Side-chain changes in a nanobody against a PepSY domain-containing protein

The surface covered by this nanobody lay mostly on the strands of a PepSY domain-containing protein from Micrococcaceae. It combined a hydrophobic patch of phenylalanine, leucine and isoleucine with loops rich in aspartate and asparagine. All structures and binding outcomes described here were predicted by a computational model, and none was measured in an experiment.

Target sequence: MVSALVGDASGRKNEEIQMLGKKSRWYAPLAATGVLLLAASPAVADPDFTIPAKDSCGTFDLGLTARGGTIREIKFDNGNLYKVGTGVILTWSNEGLEGQGSNGKTYTVNTSGSVSRYVKNPGGKSYTLTLTGHNGLILFGTDAGGPGAFVYTGRVVLTVDNPTDNNISKIISTAGKAVNVCELLK

Starting nanobody: EVQLVESGGGLVQPGGSLTLSCAASGFNLGYNAMAWYRQAPGKKRELVAGIKSSGSTDYMDSVKGRFTISRDNAKNSVYLQMNSLRAEDTAVYYCATNQPRIFLGGPWDEDNLLWGQGTLVTVSS

Backbone model:
Amino acid sequence: MVSALVGDASGRKNEEIQMLGKKSRWYAPLAATGVLLLAASPAVADPDFTIPAKDSCGTFDLGLTARGGTIREIKFDNGNLYKVGTGVILTWSNEGLEGQGSNGKTYTVNTSGSVSRYVKNPGGKSYTLTLTGHNGLILFGTDAGGPGAFVYTGRVVLTVDNPTDNNISKIISTAGKAVNVCELLK
Amino acid sequence: EVQLVESGGGLVQPGGSLTLSCAASGFNLGYNAMAWYRQAPGKKRELVAGIKSSGSTDYMDSVKGRFTISRDNAKNSVYLQMNSLRAEDTAVYYCATNQPRIFLGGPWDEDNLLWGQGTLVTVSS
Repeated sequence: MVSALVGDASGRKNEEIQMLGKKSRWYAPLAATGVLLLAASPAVADPDFTIPAKDSCGTFDLGLTARGGTIREIKFDNGNLYKVGTGVILTWSNEGLEGQGSNGKTYTVNTSGSVSRYVKNPGGKSYTLTLTGHNGLILFGTDAGGPGAFVYTGRVVLTVDNPTDNNISKIISTAGKAVNVCELLK
Repeated sequence: EVQLVESGGGLVQPGGSLTLSCAASGFNLGYNAMAWYRQAPGKKRELVAGIKSSGSTDYMDSVKGRFTISRDNAKNSVYLQMNSLRAEDTAVYYCATNQPRIFLGGPWDEDNLLWGQGTLVTVSS
């Protein structure tokens, strides 16, 4: 029982201090953009990511911003990998289509308590990825079950090519609740 | 397979200029925020400049006015124009990004970034 306390305190303290300093650089300019009310459509934040409709919501481009949070990787001798997130505040936005304004709708969620577990499959050409907790997931047009964007609360099991690319060839199972972000932002 | 490949590093005199390039393959970098980092000898890796998918940019204080980050989504590439170079700019420069598929932490968490191999810039005094 003691080992978990030591590892957690040591790693979290150092990572949090350094990462928060670097991340605040990016988030502060977004918070200071008061001119957005004068430019165009209502208060659509300057997104970190913009995913075209064909790889997200079909009828509009999907914006995403992320604030706070850290990830710790835990690598095992057998090649398995955990990524443990302390939570990130995600804001999803309808960005409209090219040359059009957004409808101004946003959806904000905190993903605290999230874990991703990668287990290498026999043959070494893919991984079984298990997501638990609050997780945002974007399915591109070429992914199994895509295109789409979801926030899952519960358990999602996927086949992916590798932990870097995360191309999804199969949705093995889901359990719990899902918010369909694209439907929410229509 | 997803890769970032930096190029354009080299030896330059103080006051000179260089343009670094970062070519992405295996993903569409236009979806992503992209960044340049650098690591000087004996120092920690530091964020130099970033560009969001929207085109918004930000810079570390010591390079503002001298460095310009830009992107060309048609060429799946990001650039760092470095002007008025100083000896203190000597470092290995890295291109980095976060893929927008599964969100477990912030976009600039080092464990969630894809990194290139780096390109060396030497500014000799």

In the starting model, the binder's third recognition loop, CDR3, laid Pro100, Ile102 and Phe103 on the hydrophobic patch, while its Arg101 formed a salt bridge with target Asp143. Tyr31 in CDR1 hydrogen-bonded to target Asp55, and CDR2 faced target Asp46 and Asp48. Residues are numbered sequentially along each chain. Each mutant was built from and compared with the current lead, initially the starting nanobody.

The first mutant combined Gly50Glu in CDR2 with Leu114Ile in CDR3 and came out level in the prediction. Gly50 had only grazed target Trp26, and the glutamate found no lasting partner. Ile114 sat more firmly against target Thr164, but binder Ser53 lost a hydrogen bond to target Asp48. Neither change was kept.

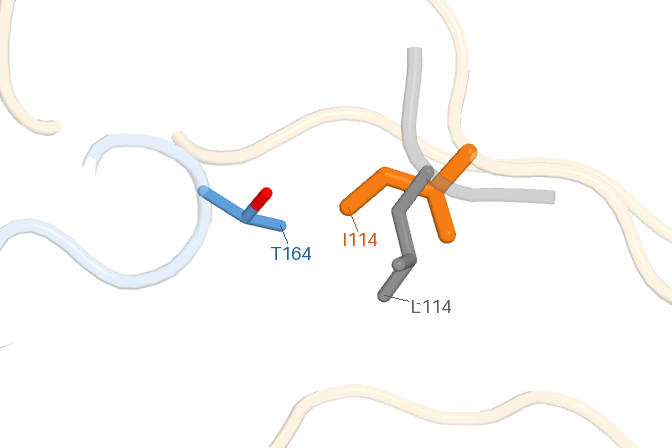
Leu114Ile beside target Thr164, with the old side chain in gray, the new one in orange and the target's residues in blue. Each close-up shows one of several predicted models, with close polar atoms joined by dashes; some don't hold up in repeat predictions, and the text doesn't count them.

Lys52Tyr, in CDR2, came out ahead in the prediction and became the current lead. The lysine had formed a salt bridge with target Asp48 but also lay near the like charge of target Arg67. Tyrosine still rested on Asp48, and the binder shifted, bringing its Ala33 against target Phe49. Relief of charge repulsion may have contributed in this pose.

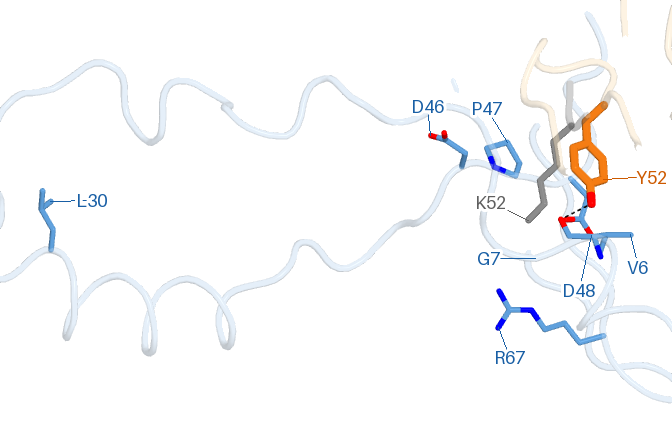
Lys52Tyr with target Asp46, Pro47, Asp48 and Arg67.

Phe103Asn and Gly105Phe, made together in CDR3, were expected to hurt and were dropped. Phe103 had nestled among target Phe49, Leu64, Ala66 and Leu90, whereas the asparagine only skimmed the surface. Phe105 reached target Leu64 and Ile138, but the binder moved, and its Ala33 and Tyr52 lost their packing. The new ring apparently did not make up for these losses.

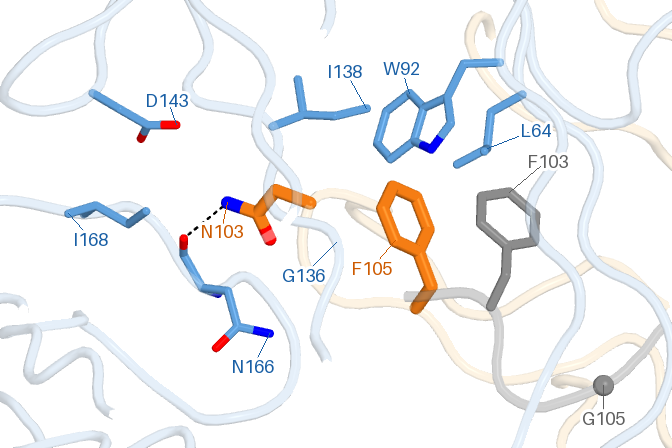
Phe103Asn and Gly105Phe near target Leu64, Gly136 and Ile138, with the old binder overlaid on the new pose.

Phe103Asn alone made little predicted difference and was not retained. In a shifted pose, the asparagine hydrogen-bonded to target Ser116, and binder Leu104 took over the contact with target Leu64. A neighbour can thus stand in for a lost hydrophobic side chain. The comparison also suggested that Gly105Phe had been the liability in the preceding pair.

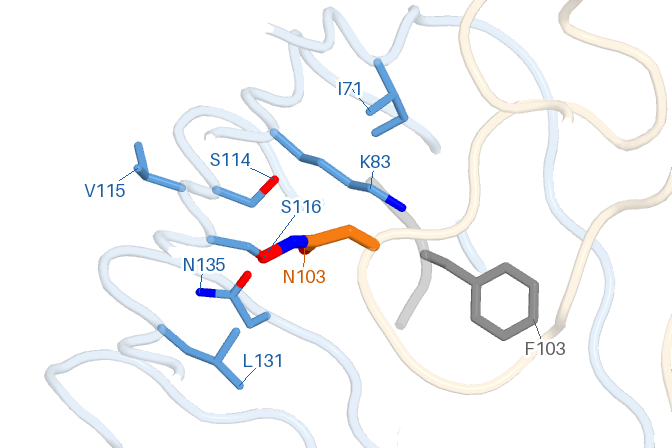
Phe103Asn with target Lys83, Ser116 and Asn135.

Ala33Lys, in CDR1, came out far behind in the prediction and was discarded. Alanine had fitted its methyl group against target Phe49, where a long, charged side chain was probably hard to accommodate. The mutant could not be placed reliably on the target, so there were no new contacts to inspect.

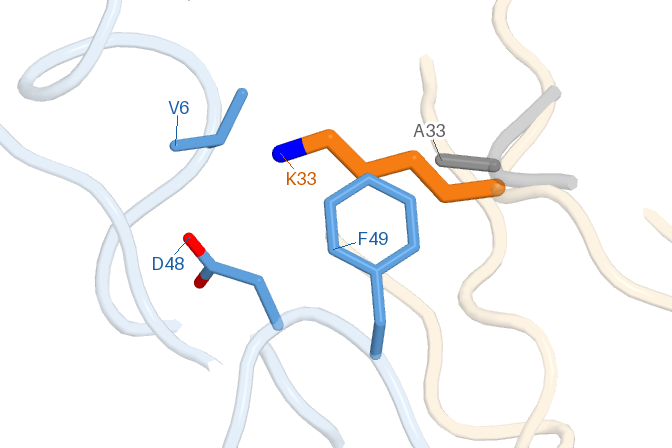
Ala33Lys overlaid on the earlier pose, beside target Asp48 and Phe49.

Tyr52Ile was expected to hurt greatly, so tyrosine stayed. Its ring had lain against target Asp48, while the isoleucine mutant yielded no trustworthy complex. A branched, wholly nonpolar side chain may have been a poor match for this acidic edge.

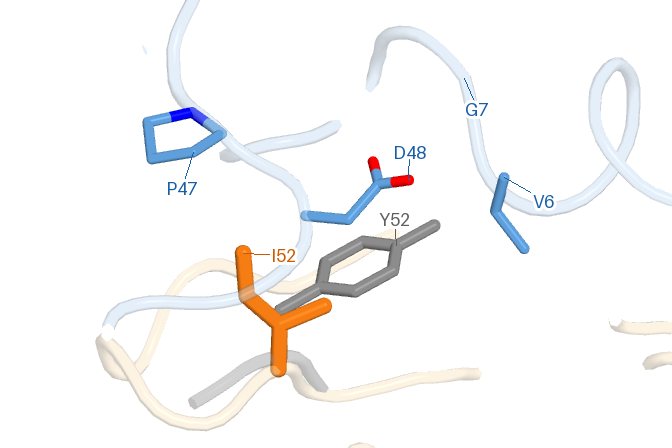
Tyr52Ile overlaid on the earlier pose, near target Pro47 and Asp48.

With Ala33Trp in CDR1 and Asp109Trp in CDR3, the next mutant fell far behind in the prediction and was set aside. Ala33 had touched target Phe49, and Asp109 had hydrogen-bonded to the backbone of target Ile71. The bulky rings may have crowded these sites, but no dependable pose emerged and neither change could be singled out.

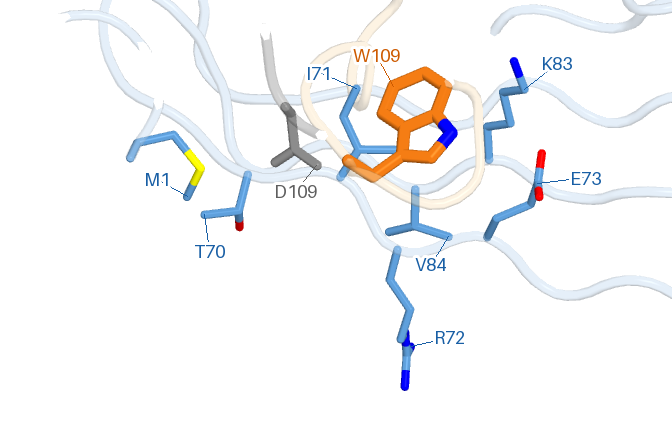
Asp109Trp overlaid on the earlier pose, near target Thr70, Ile71 and Lys83.

Arg101Lys with Leu114Phe, both in CDR3, was expected to help, and this mutant became the current lead. Lysine preserved the salt bridge to target Asp143 and the backbone pairing with target Ile138, though it gave up hydrogen bonds to target Asp165 and Asn167. Phe114 leaned on target Thr164, as leucine had. Elsewhere, binder Ser56 gained a hydrogen bond to target Asp46, and binder Asp111 met target Ile71. The contacts did not reveal which change mattered.

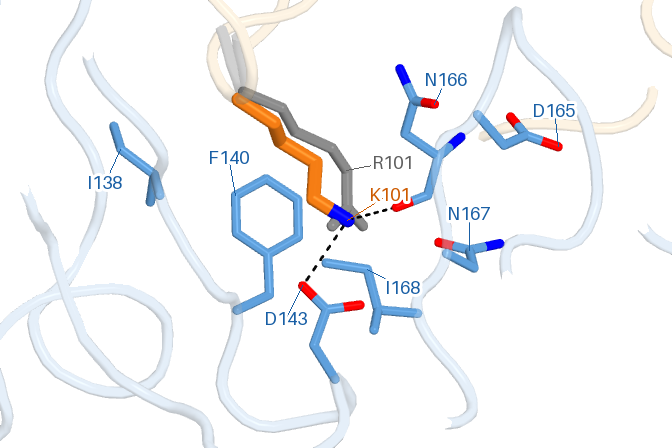
Arg101Lys with target Ile138, Phe140, Asp143 and Asn166.

Lys101Arg paired with Gly105Phe came out behind in the prediction and was not kept. Arginine recovered its hydrogen bonds, and Phe105 settled against target Ile71, where glycine had made only glancing contacts nearby. However, the pose moved and binder Pro100 came away from target Phe49 and Ile51. Both mutants carrying Phe105 had now trailed, suggesting that the loop benefited from glycine's small size or flexibility.

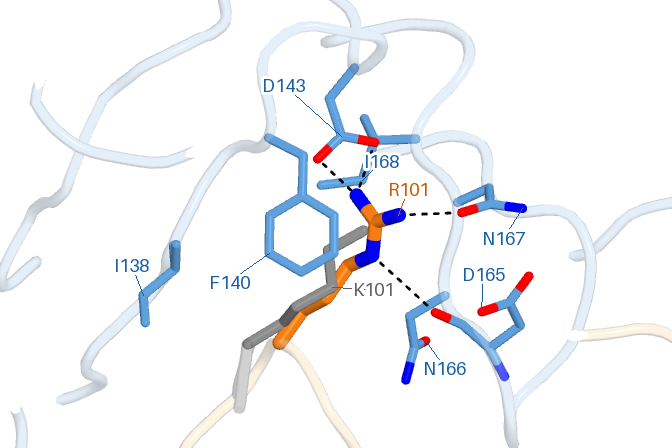
Lys101Arg with target Asp143, Asp165 and Asn167.

Tyr52Lys together with Phe103Asn came out far ahead in the prediction and became the current lead. In a shifted pose, Lys52 formed salt bridges with both Asp46 and Asp48 of the target and hydrogen-bonded to the adjacent backbone, where tyrosine had merely rested on Asp48. Asn103 exchanged the ring's hydrophobic contacts for hydrogen bonds to target Ser116 and Tyr118. Lysine had earlier been the poorer choice, and Asn103 alone had been neutral. Their value therefore seemed to depend on each other, or on the Lys101 and Phe114 now present.

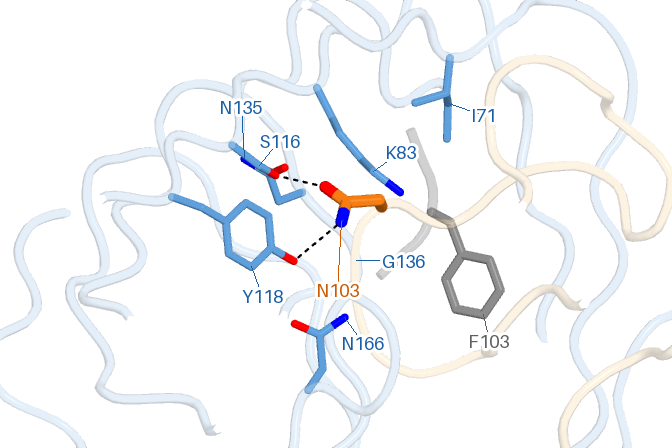
Phe103Asn with target Lys83, Ser116 and Tyr118.

Lys52Asn, accompanied by Thr97Ile in CDR3, was expected to hurt badly, and the current lead stood. The shorter, neutral asparagine kept a hydrogen bond to the backbone of target Pro47 but lost the salt bridges. Thr97 had scarcely reached target Thr164, and isoleucine made no stable contact. The lost charge was the likelier cause, although the changes were not separated.

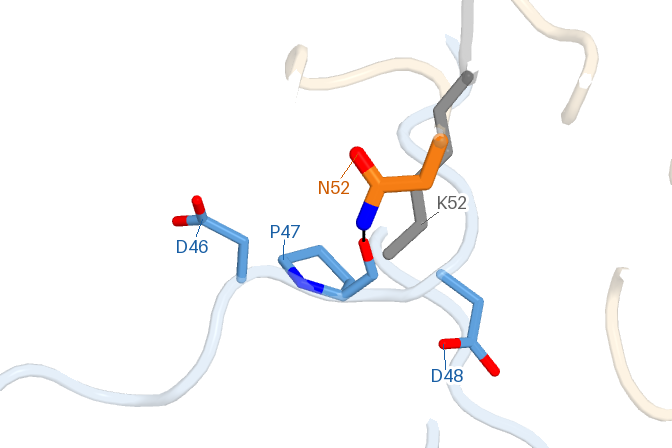
Lys52Asn with target Asp46, Pro47 and Asp48.

Pro100Tyr, in CDR3, finished far behind in the prediction and was rejected. Tyrosine kept proline's contacts with target Phe49 and Ile51 and added target Phe140, yet binder Val2, Phe27 and Gln99 lost contacts along the target loop from Asn162 to Asn166. Proline restricts the backbone, and the shape it gave CDR3 may have been worth more than extra packing.

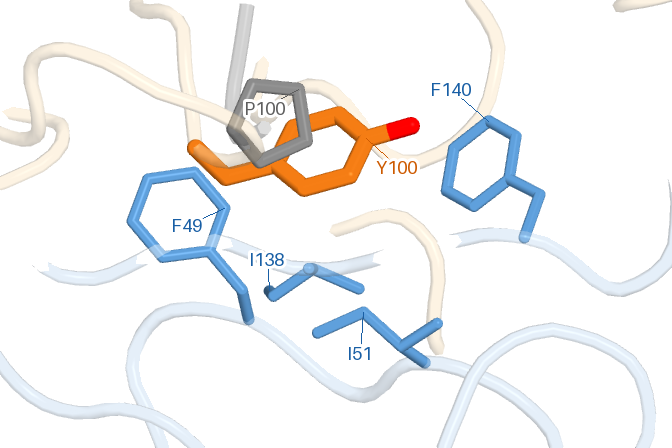
Pro100Tyr with target Phe49, Ile51 and Phe140.

The CDR1 changes Tyr31Phe and Ala33Asp were together expected to hurt severely and were not carried forward. The first removed the hydroxyl that had bonded to target Asp55. The second put a negative charge by target Phe49 and the acidic Asp48. Either could have been costly, and the modelled complex was too uncertain to tell.

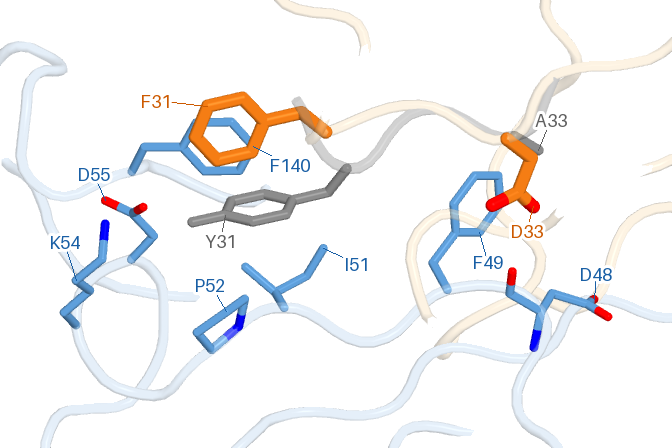
Tyr31Phe and Ala33Asp overlaid on the earlier pose, near target Asp48, Phe49 and Asp55.

Ala33Trp, this time with Gln99Asp in CDR3, came out behind in the prediction, leaving the current lead in place. Tryptophan extended alanine's contact with target Phe49 to target Trp26 and Asp48, and Asp99 kept glutamine's hydrogen bond to target Asn166. The binder shifted, however, and its Val2 and Phe27 lost contacts with the loop around target Thr164. Gains on one side may have been paid for on the other.

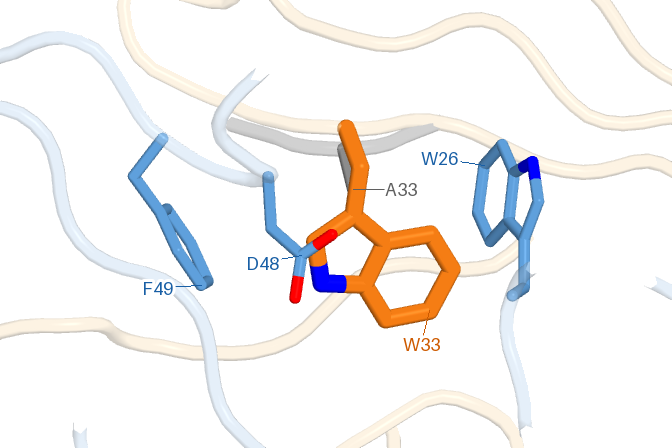
Ala33Trp near target Trp26, Asp48 and Phe49, with the old binder overlaid on the new pose.

Lys101Arg on its own was expected neither to help nor to hurt, so lysine remained. Arginine held the same links to target Ile138 and Asp143 and added a salt bridge to target Asp165 and a hydrogen bond to target Asn167. Meanwhile the pose moved, and binder Ser53 lost its bond to target Thr50. Either positive side chain appeared to serve.

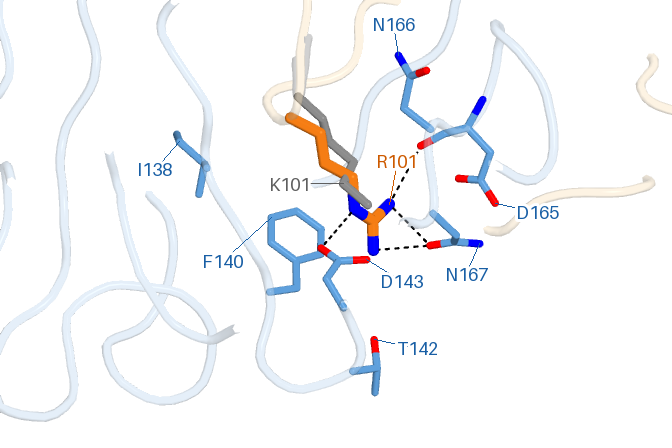
Lys101Arg with target Ile138, Asp143, Asp165 and Asn167.

Phe27Ile, in CDR1, roughly tied with the current lead in the prediction and was not adopted. The ring had covered target Thr164 and Asp165, while isoleucine only brushed Asp165. Binder Gln99 picked up contacts with that aspartate, which perhaps offset the loss.

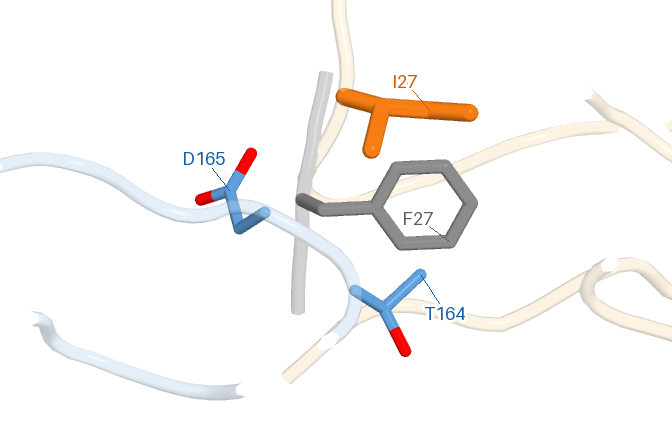
Phe27Ile with target Thr164 and Asp165.

The best design overall was the mutant that combined Tyr52Lys with Phe103Asn. Because Lys52 had been restored, it differed from the starting nanobody only by Arg101Lys, Phe103Asn and Leu114Phe. It came out far ahead of the start in the prediction, with a confidently modelled interface.

Final nanobody: EVQLVESGGGLVQPGGSLTLSCAASGFNLGYNAMAWYRQAPGKKRELVAGIKSSGSTDYMDSVKGRFTISRDNAKNSVYLQMNSLRAEDTAVYYCATNQPKINLGGPWDEDNLFWGQGTLVTVSS

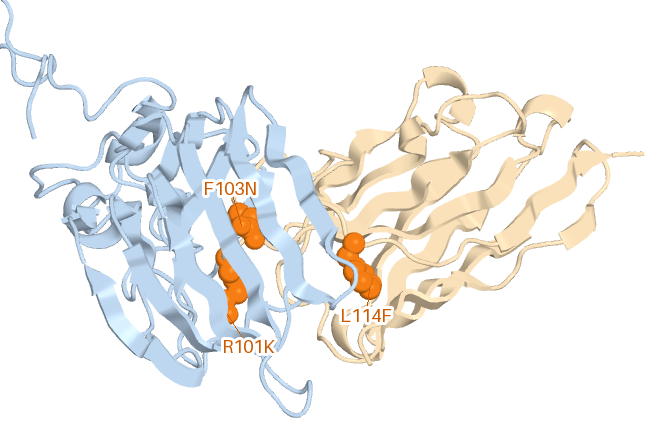
The whole final complex, with the target in pale blue, the binder in pale orange and the side chains that differ from the start as orange spheres.

Against this target, the predictions favored a CDR3 that covered the hydrophobic patch, with proline at binder position 100 on target Phe49 and Ile51. The aliphatic Ile102 and Leu104, which were never varied, lay against the target's leucines. Position 101 suited lysine or arginine facing target Asp143. Lysine at 52, bridging target Asp46 and Asp48, did best in combination with asparagine at 103, which bonded to target Ser116 and Tyr118. Around this core, the favored design kept Tyr31 bonded to target Asp55 and a small Ala33 against target Phe49, while binder positions 27 and 114 tolerated different hydrophobic side chains.

The predictions disfavored tyrosine at binder position 100 and isoleucine at 52. Every mutant with a bulky or charged residue at 33, phenylalanine at 105 or asparagine at 52 also fell behind, though most carried a second change. Added contacts at one position were a poor guide when the rest of the modelled interface loosened.